The starting design was an 83-residue helical minibinder that lay with its first and third helices against a bacterial HTH hxlR-type domain-containing protein. All structures and outcomes here were computed, and none was checked by experiment.

Target sequence: MKTDTSCLAANVLSKNCPSRMQLMHLTNRWGVLVMFCLRRGTHRFSELRRRIDGISEKMLTQTLRDLENDGFVVRKEFPVIPPHVEYSLSENKGIEVAEKIYDLVHWIEQNSN

Starting binder sequence: SKADDEERFADVILLFGMLLNLAQDAEEHPDDEEKYQAALGQGESTLALLQGLVKDAPNARNKELLKNFEQALKDMREAHAAQ

Co-folded model of the target and the binder:
């Protein structure tokens, strides 16, 4: 039997589906905010930390690592001194998911009275 | 419409992810009843949305999502009751 690694639809919520962890990374408060910021464009670490109020360096590092490992975020390191690192959404997967997150947040704001 | 149903499905998927995070937080803080009640409240609101989606678009995908969501709520209640 073939293992389906793309169980993002009805199967994503199975306890044993790897995509369940990806969903949880996307939808915790820091994941939502990182994806929301990167929807607007490429950011350096310090820019993300400044824009996401209350996030610690440790939490932002972990959030970005999880999203990168899941394939939603791309980390680009430039060979310069001092070191320069940028984060952006992955071309298809990250951009599409960030758009869905944006649409949901926008809908909530319009329907919050 | 079919486009509206796909948007509703995506909304429910994201809200389900948010529920899973709330449930984990409540489980990690078993003395904080407010965390559990918040998770339960968000879960029941999402269940209502999902039930409406299944009523309007009774395909296999949406029905399976409902089954999984109901199981997640059941698991959450049972974990809380065991504390």

Binder helix 1 supplied most of the contact. Its D11 and L14 rested on target L104, with L14 also reaching I101, while I13, G17, M18, L20 and N21 followed the target stretch from R20 to N28. Binder F9 and F16 met a target loop at A9 and L13, respectively. Helix 3 approached the same loop through R61, E64, L65 and N68, and its D75 formed a salt bridge with target K15. Each round edited the best design so far, called the baseline.

## Round 1: N21H

N21H, in helix 1, was predicted to be severely damaging. The asparagine had hydrogen-bonded to target T27 and the backbone of M24 while nestling against M24 and N28. With histidine, the binder could not be placed reliably. The larger ring probably could not reproduce the amide's bonding geometry, and the edit was dropped.

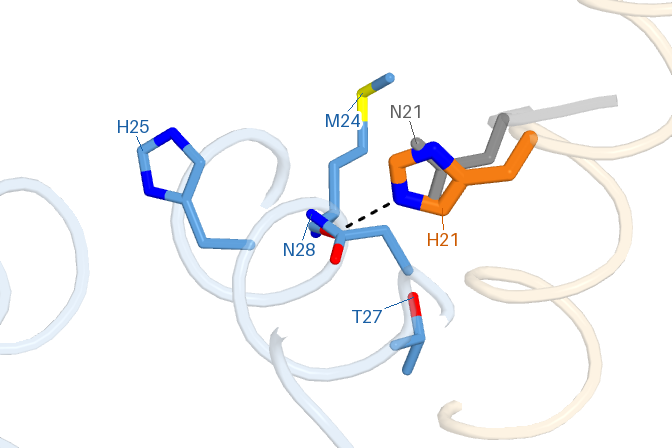
N21H is shown with the old side chain in gray, the new one in orange, and target M24, H25, T27 and N28 in blue. Throughout, dashed lines are the polar contacts of just the one model drawn; only those that persist from model to model count as bonds in the text.

## Round 2: L20Q

One position earlier, L20Q was also predicted to be very damaging. Leucine had lain against target R20 and M24, whose side chains offer a largely nonpolar surface, and the variant had no convincing binding mode. Burying a polar amide there was presumably costly, so leucine stayed.

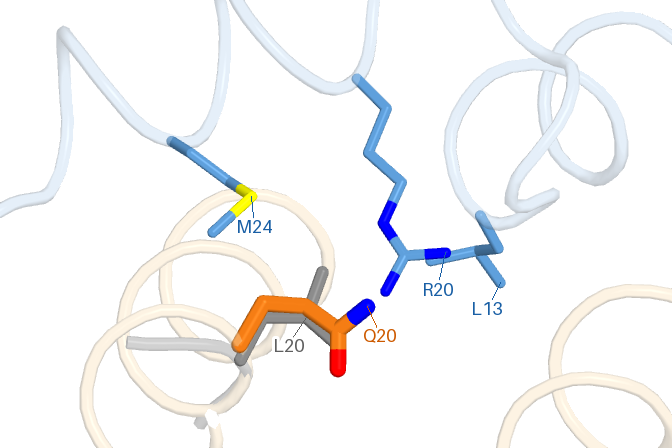
L20Q is shown beside target L13, R20 and M24.

## Round 3: L14G and R61K

Together, L14G in helix 1 and R61K in helix 3 were predicted to do heavy damage. Binder L14 had covered target I101 and L104, and R61 had leaned on target A9. The variant gave no dependable complex and was set aside. Glycine removes a hydrophobic side chain and weakens helices, making it the likelier cause, but the edits were not separated.

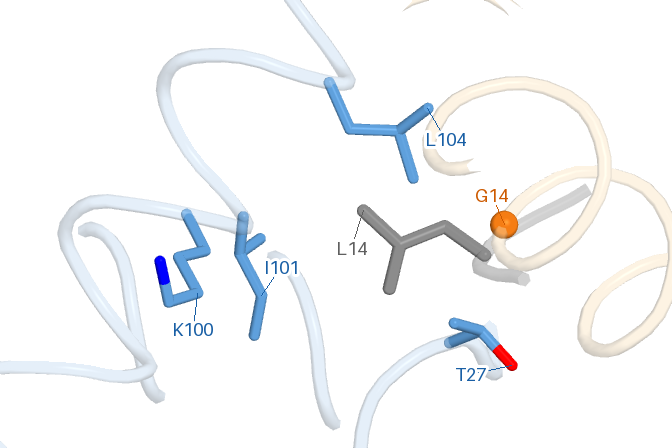
L14G is shown among target T27, K100, I101 and L104.

## Round 4: F9W and N21D

The prediction for F9W with N21D was strongly damaging, and the starting design remained the baseline. Binder F9 had sat on target A9 and N21 had bonded to target M24 and T27, but the new contacts were too uncertain to read. Tryptophan may have crowded the loop, or aspartate may have failed because it adds a charge and lacks asparagine's side-chain hydrogen-bond donor.

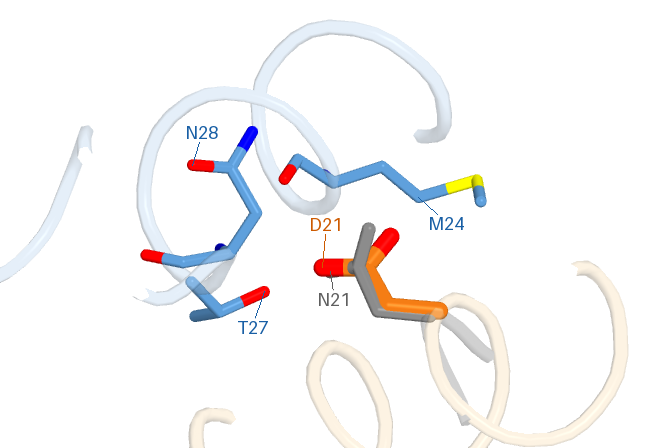
N21D, laid onto the earlier design's pose, is shown with target M24, T27 and N28.

## Round 5: F69L

F69L, in helix 3, was predicted to be advantageous and gave a new baseline. Neither side chain kept a consistent contact with the target at this stage, so direct contacts did not explain the gain. The binder did shift on the target, and the smaller residue may have let its helices settle differently.

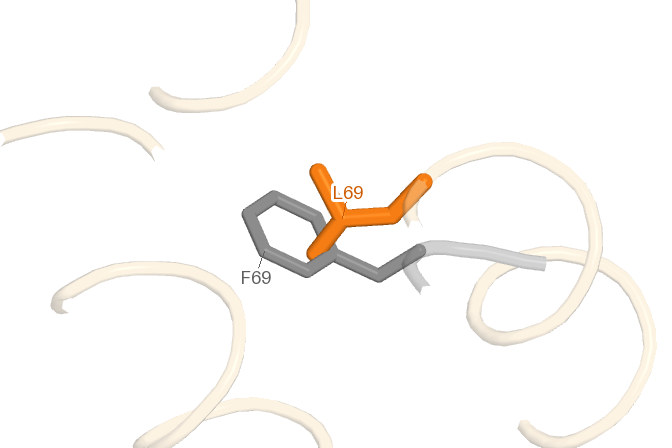
F69L is shown with no target residue close enough to be drawn.

## Round 6: F16I

The helix 1 edit F16I was predicted to be advantageous too, and was carried forward. After the previous shift, F16 only grazed target R20 and L23, whereas isoleucine sat against target L13. The binder moved again, bringing its L20 onto target L13 and its E64 and L65 onto target A10. A more compact hydrophobic residue seemed to let both helices close on the loop.

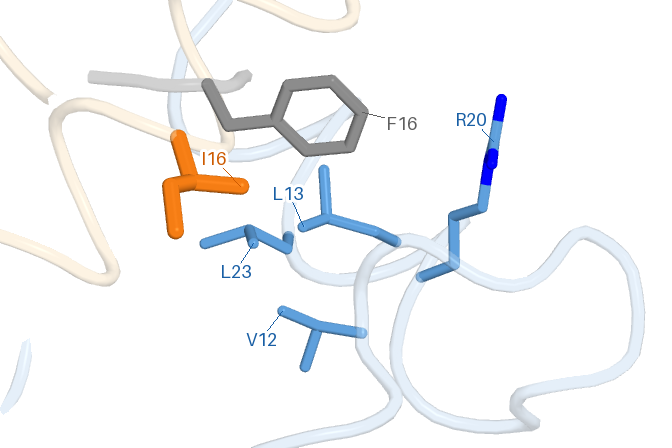
F16I is shown near target V12, L13, R20 and L23.

## Round 7: G17H and R61L

Combining G17H with R61L was predicted to be highly damaging, and neither was kept. Binder G17 had made a backbone hydrogen bond to target T27, while R61 by now only brushed target A10. No trustworthy arrangement emerged for the variant. Histidine plausibly obstructed the close approach of helix 1, although a contribution from R61L could not be excluded.

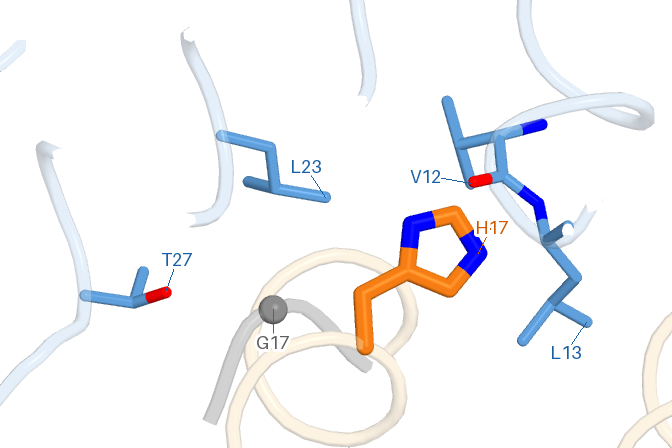
G17H, laid onto the earlier design's pose, is shown with target V12, L13, L23 and T27.

## Round 8: G17I

On its own, G17I was predicted to be severely damaging. Where glycine had brought the binder backbone within bonding distance of target T27, isoleucine left no well-defined complex. This time the loss belonged to position 17 alone, suggesting too little room for a bulky side chain, even a hydrophobic one. The baseline kept its glycine.

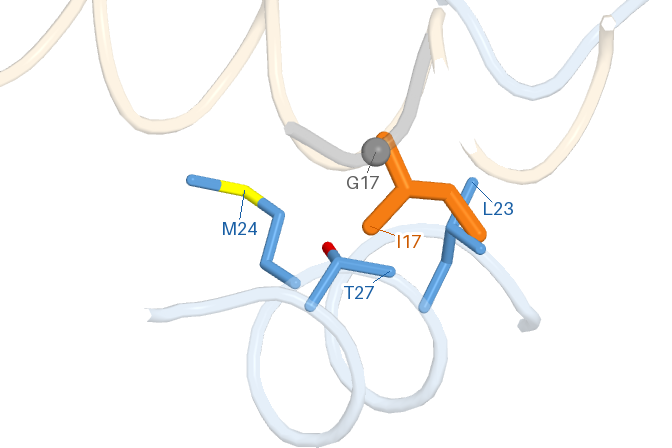
G17I is overlaid on the earlier design's pose beside target L23, M24 and T27.

## Round 9: F9R

F9R, early in helix 1, was predicted to be damaging and was discarded. Phenylalanine had rested firmly on target A9, but arginine only skimmed L8 and A9, and binder L65 lost its hold on target A10. A flexible, charged side chain apparently made a poorer cover for this nonpolar part of the loop.

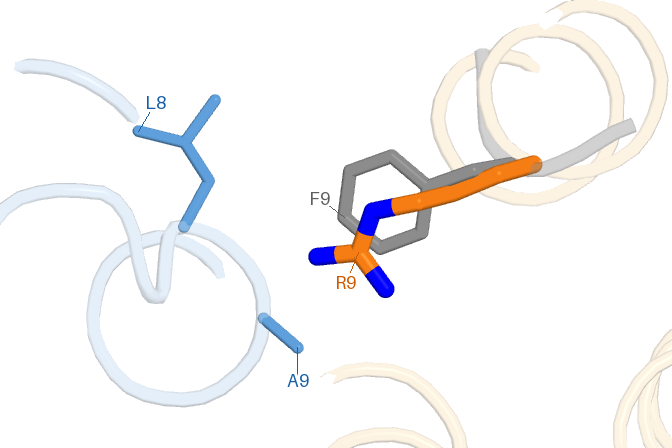
F9R is shown next to target L8 and A9.

## Round 10: A10Y and N21F

The binder edits A10Y and N21F were predicted to be very damaging as a pair, leaving the baseline unchanged. Binder A10 had no lasting target contact, whereas N21 had its hydrogen bonds to target M24 and T27, which a phenylalanine side chain cannot make. That loss was the natural suspect, but the variant's placement was uncertain and tyrosine's bulk may also have mattered.

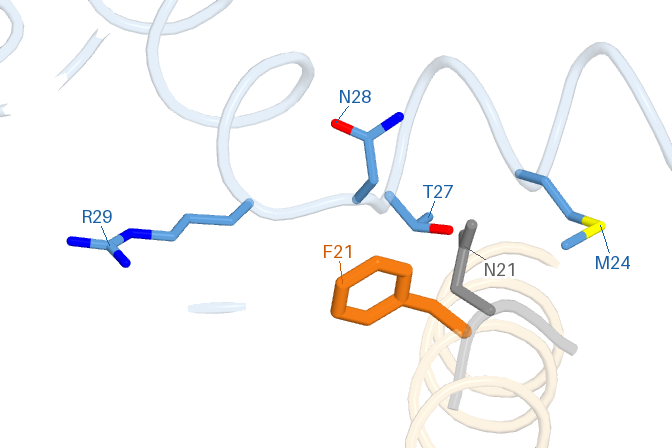
N21F is shown with target M24, T27, N28 and R29.

## Round 11: L49Y

In helix 2, L49Y was predicted to be damaging and was not retained. Both leucine and tyrosine lay against target W107, yet elsewhere binder L20 lost contact with target L13. The larger ring may have nudged the binder out of its fit, though the local contact alone gave no explanation.

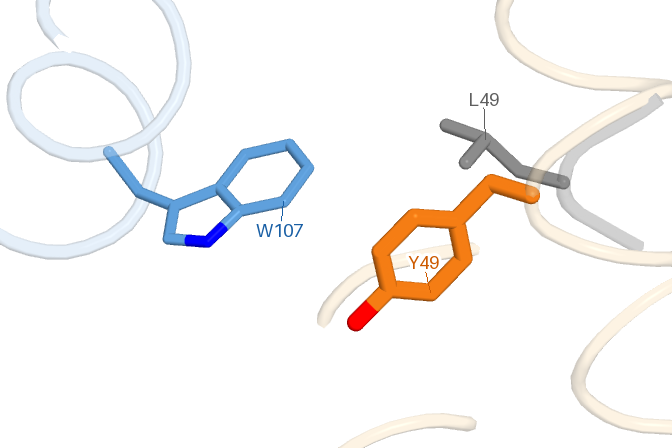
L49Y is shown beside target W107.

## Round 12: N21I and R61S

Heavy damage was predicted for N21I with R61S, and both were dropped. Binder R61 had scarcely reached target A10, while N21 had been seated among target M24, T27 and N28. The variant found no reliable position. Isoleucine's inability to replace the amide's hydrogen bonds would fit the earlier results at position 21, although this round did not isolate it.

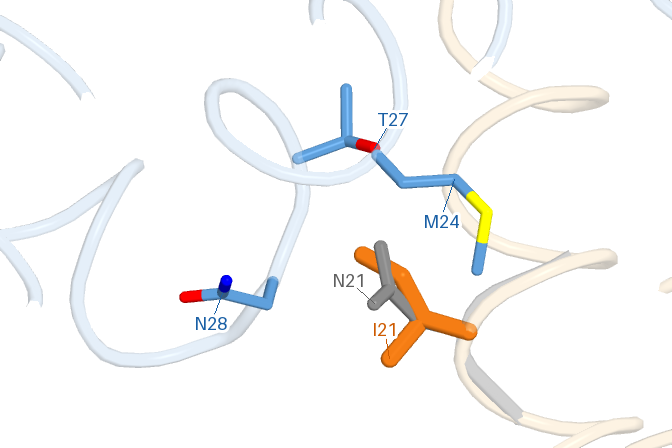
N21I is overlaid on the earlier design's pose with target M24, T27 and N28.

## Round 13: I13L

I13L was predicted to be tolerated, with essentially no change, so the baseline kept isoleucine. Binder I13 had pressed on target L23, and leucine instead made glancing contacts with target A9, V12 and L23. Similar size and hydrophobicity seemed sufficient at this helix 1 position, despite the different branching.

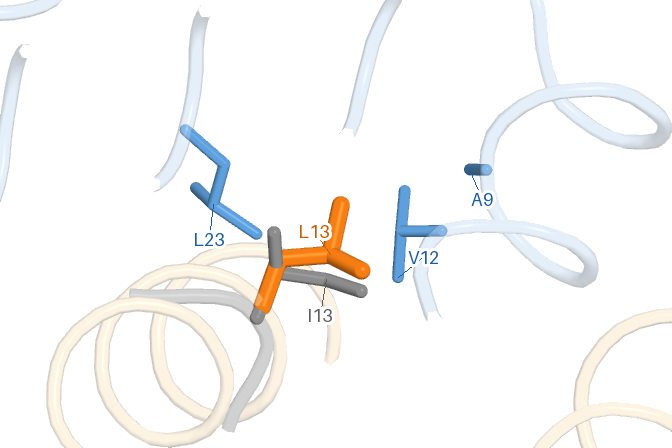
Binder I13L is shown among target A9, V12 and L23.

## Round 14: L20F

L20F was predicted to be strongly damaging and went no further. Phenylalanine met the same target residues as leucine, L13, R20 and M24, but binder L65 came away from target A10. The rigid ring may have propped the binder off the loop, though so modest a change in contacts did not fully explain so large a loss.

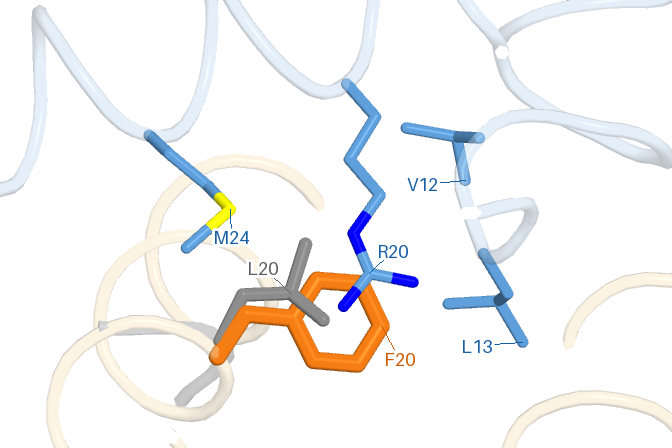
L20F is shown with target V12, L13, R20 and M24.

## Round 15: E7K and L14I

E7K and L14I, both in helix 1, were predicted to be advantageous together and entered the baseline. Binder E7 had no persistent target partner, while lysine just reached target D103. Isoleucine at position 14 preserved leucine's contacts with target K100, I101 and L104. Better charge complementarity or a snugger hydrophobic fit could have been responsible, and neither edit could be credited alone.

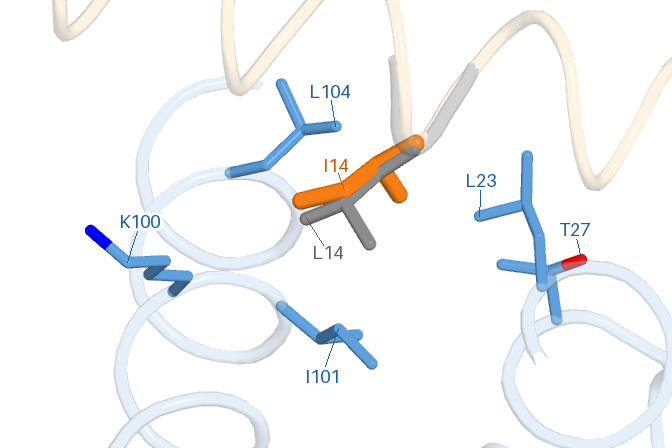
L14I is shown among target L23, T27, K100, I101 and L104.

## Round 16: A10T and M18F

Pairing the binder edits A10T and M18F was predicted to be advantageous, and both were kept. Threonine reached target K100, where alanine had made no regular contact. Phenylalanine lacked the backbone hydrogen bond that M18 had made with target T27, but still lay against that residue and extended to V32 and V105. Binder N21 also gained a hydrogen bond to the target T27 backbone. Fuller coverage of nonpolar surface probably helped, with each edit's share unresolved.

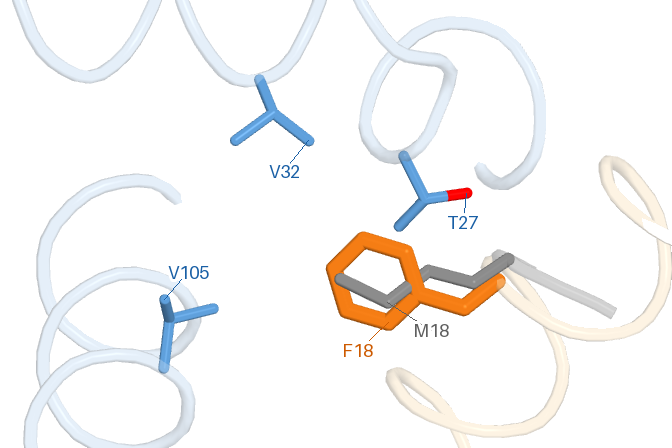
M18F is shown beside target T27, V32 and V105.

## Round 17: L20W

For L20W the prediction was damaging, and leucine was retained. Tryptophan still contacted target L13, R20 and M24, but binder N21 no longer nestled against target M24, and binder L65 lost target A10. As with phenylalanine, an aromatic ring appeared to fit only at the expense of other contacts.

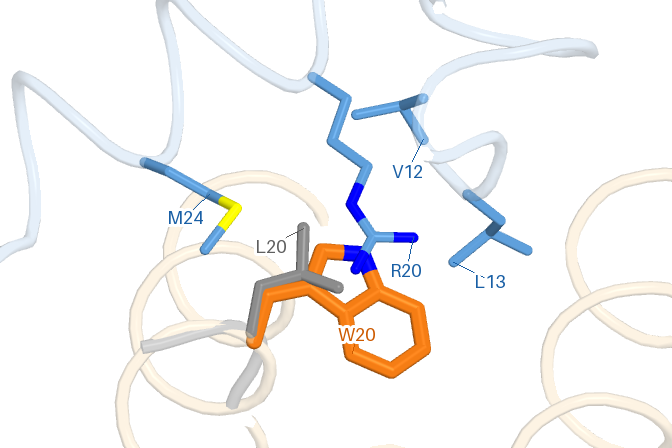
L20W is shown with target V12, L13, R20 and M24.

## The final design

The best design was the baseline from round 16, carrying E7K, A10T, L14I, F16I, M18F and F69L. It was predicted to be far better than the start, with a confidently modelled interface.

Final binder sequence: SKADDEKRFTDVIILIGFLLNLAQDAEEHPDDEEKYQAALGQGESTLALLQGLVKDAPNARNKELLKNLEQALKDMREAHAAQ

In this complex, binder L69 had joined I16 and L20 around target L13. Binder L15 lay on target L104 and binder Q24 on target M24, while the starting salt bridge from binder D75 was no longer among the contacts.

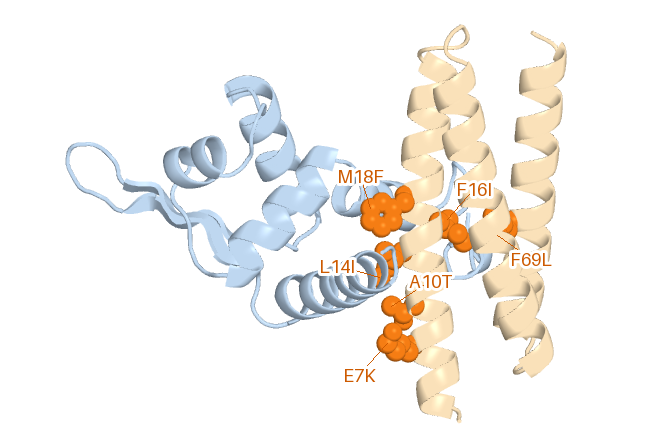
The whole final complex is shown with the target in pale blue, the binder in pale orange, and side chains that differ from the start as orange spheres.

## What this target wants from a binder

The predictions favored a closely fitting, mostly hydrophobic helix 1 with a precise polar anchor. That anchor was binder N21, bonding to target M24 and T27, with G17 a turn away allowing the backbone to approach T27. Around target L13, they favored medium-sized aliphatic side chains over aromatic ones, namely binder I16, L20 and L69. Binder F9, E64, L65 and N68 held the adjoining loop at target A9 and A10, and binder position 13 accepted either isoleucine or leucine.

Toward target K100 to V105, the best model used binder T10, an aliphatic residue at 14 and an aromatic one at 18, with K7 near target D103, although these preferences came from paired edits. The predictions argued against replacing binder N21, adding bulk at 17, or putting a polar or aromatic residue at 20. They also disfavored arginine at 9, tyrosine at 49 and, less certainly, glycine at 14.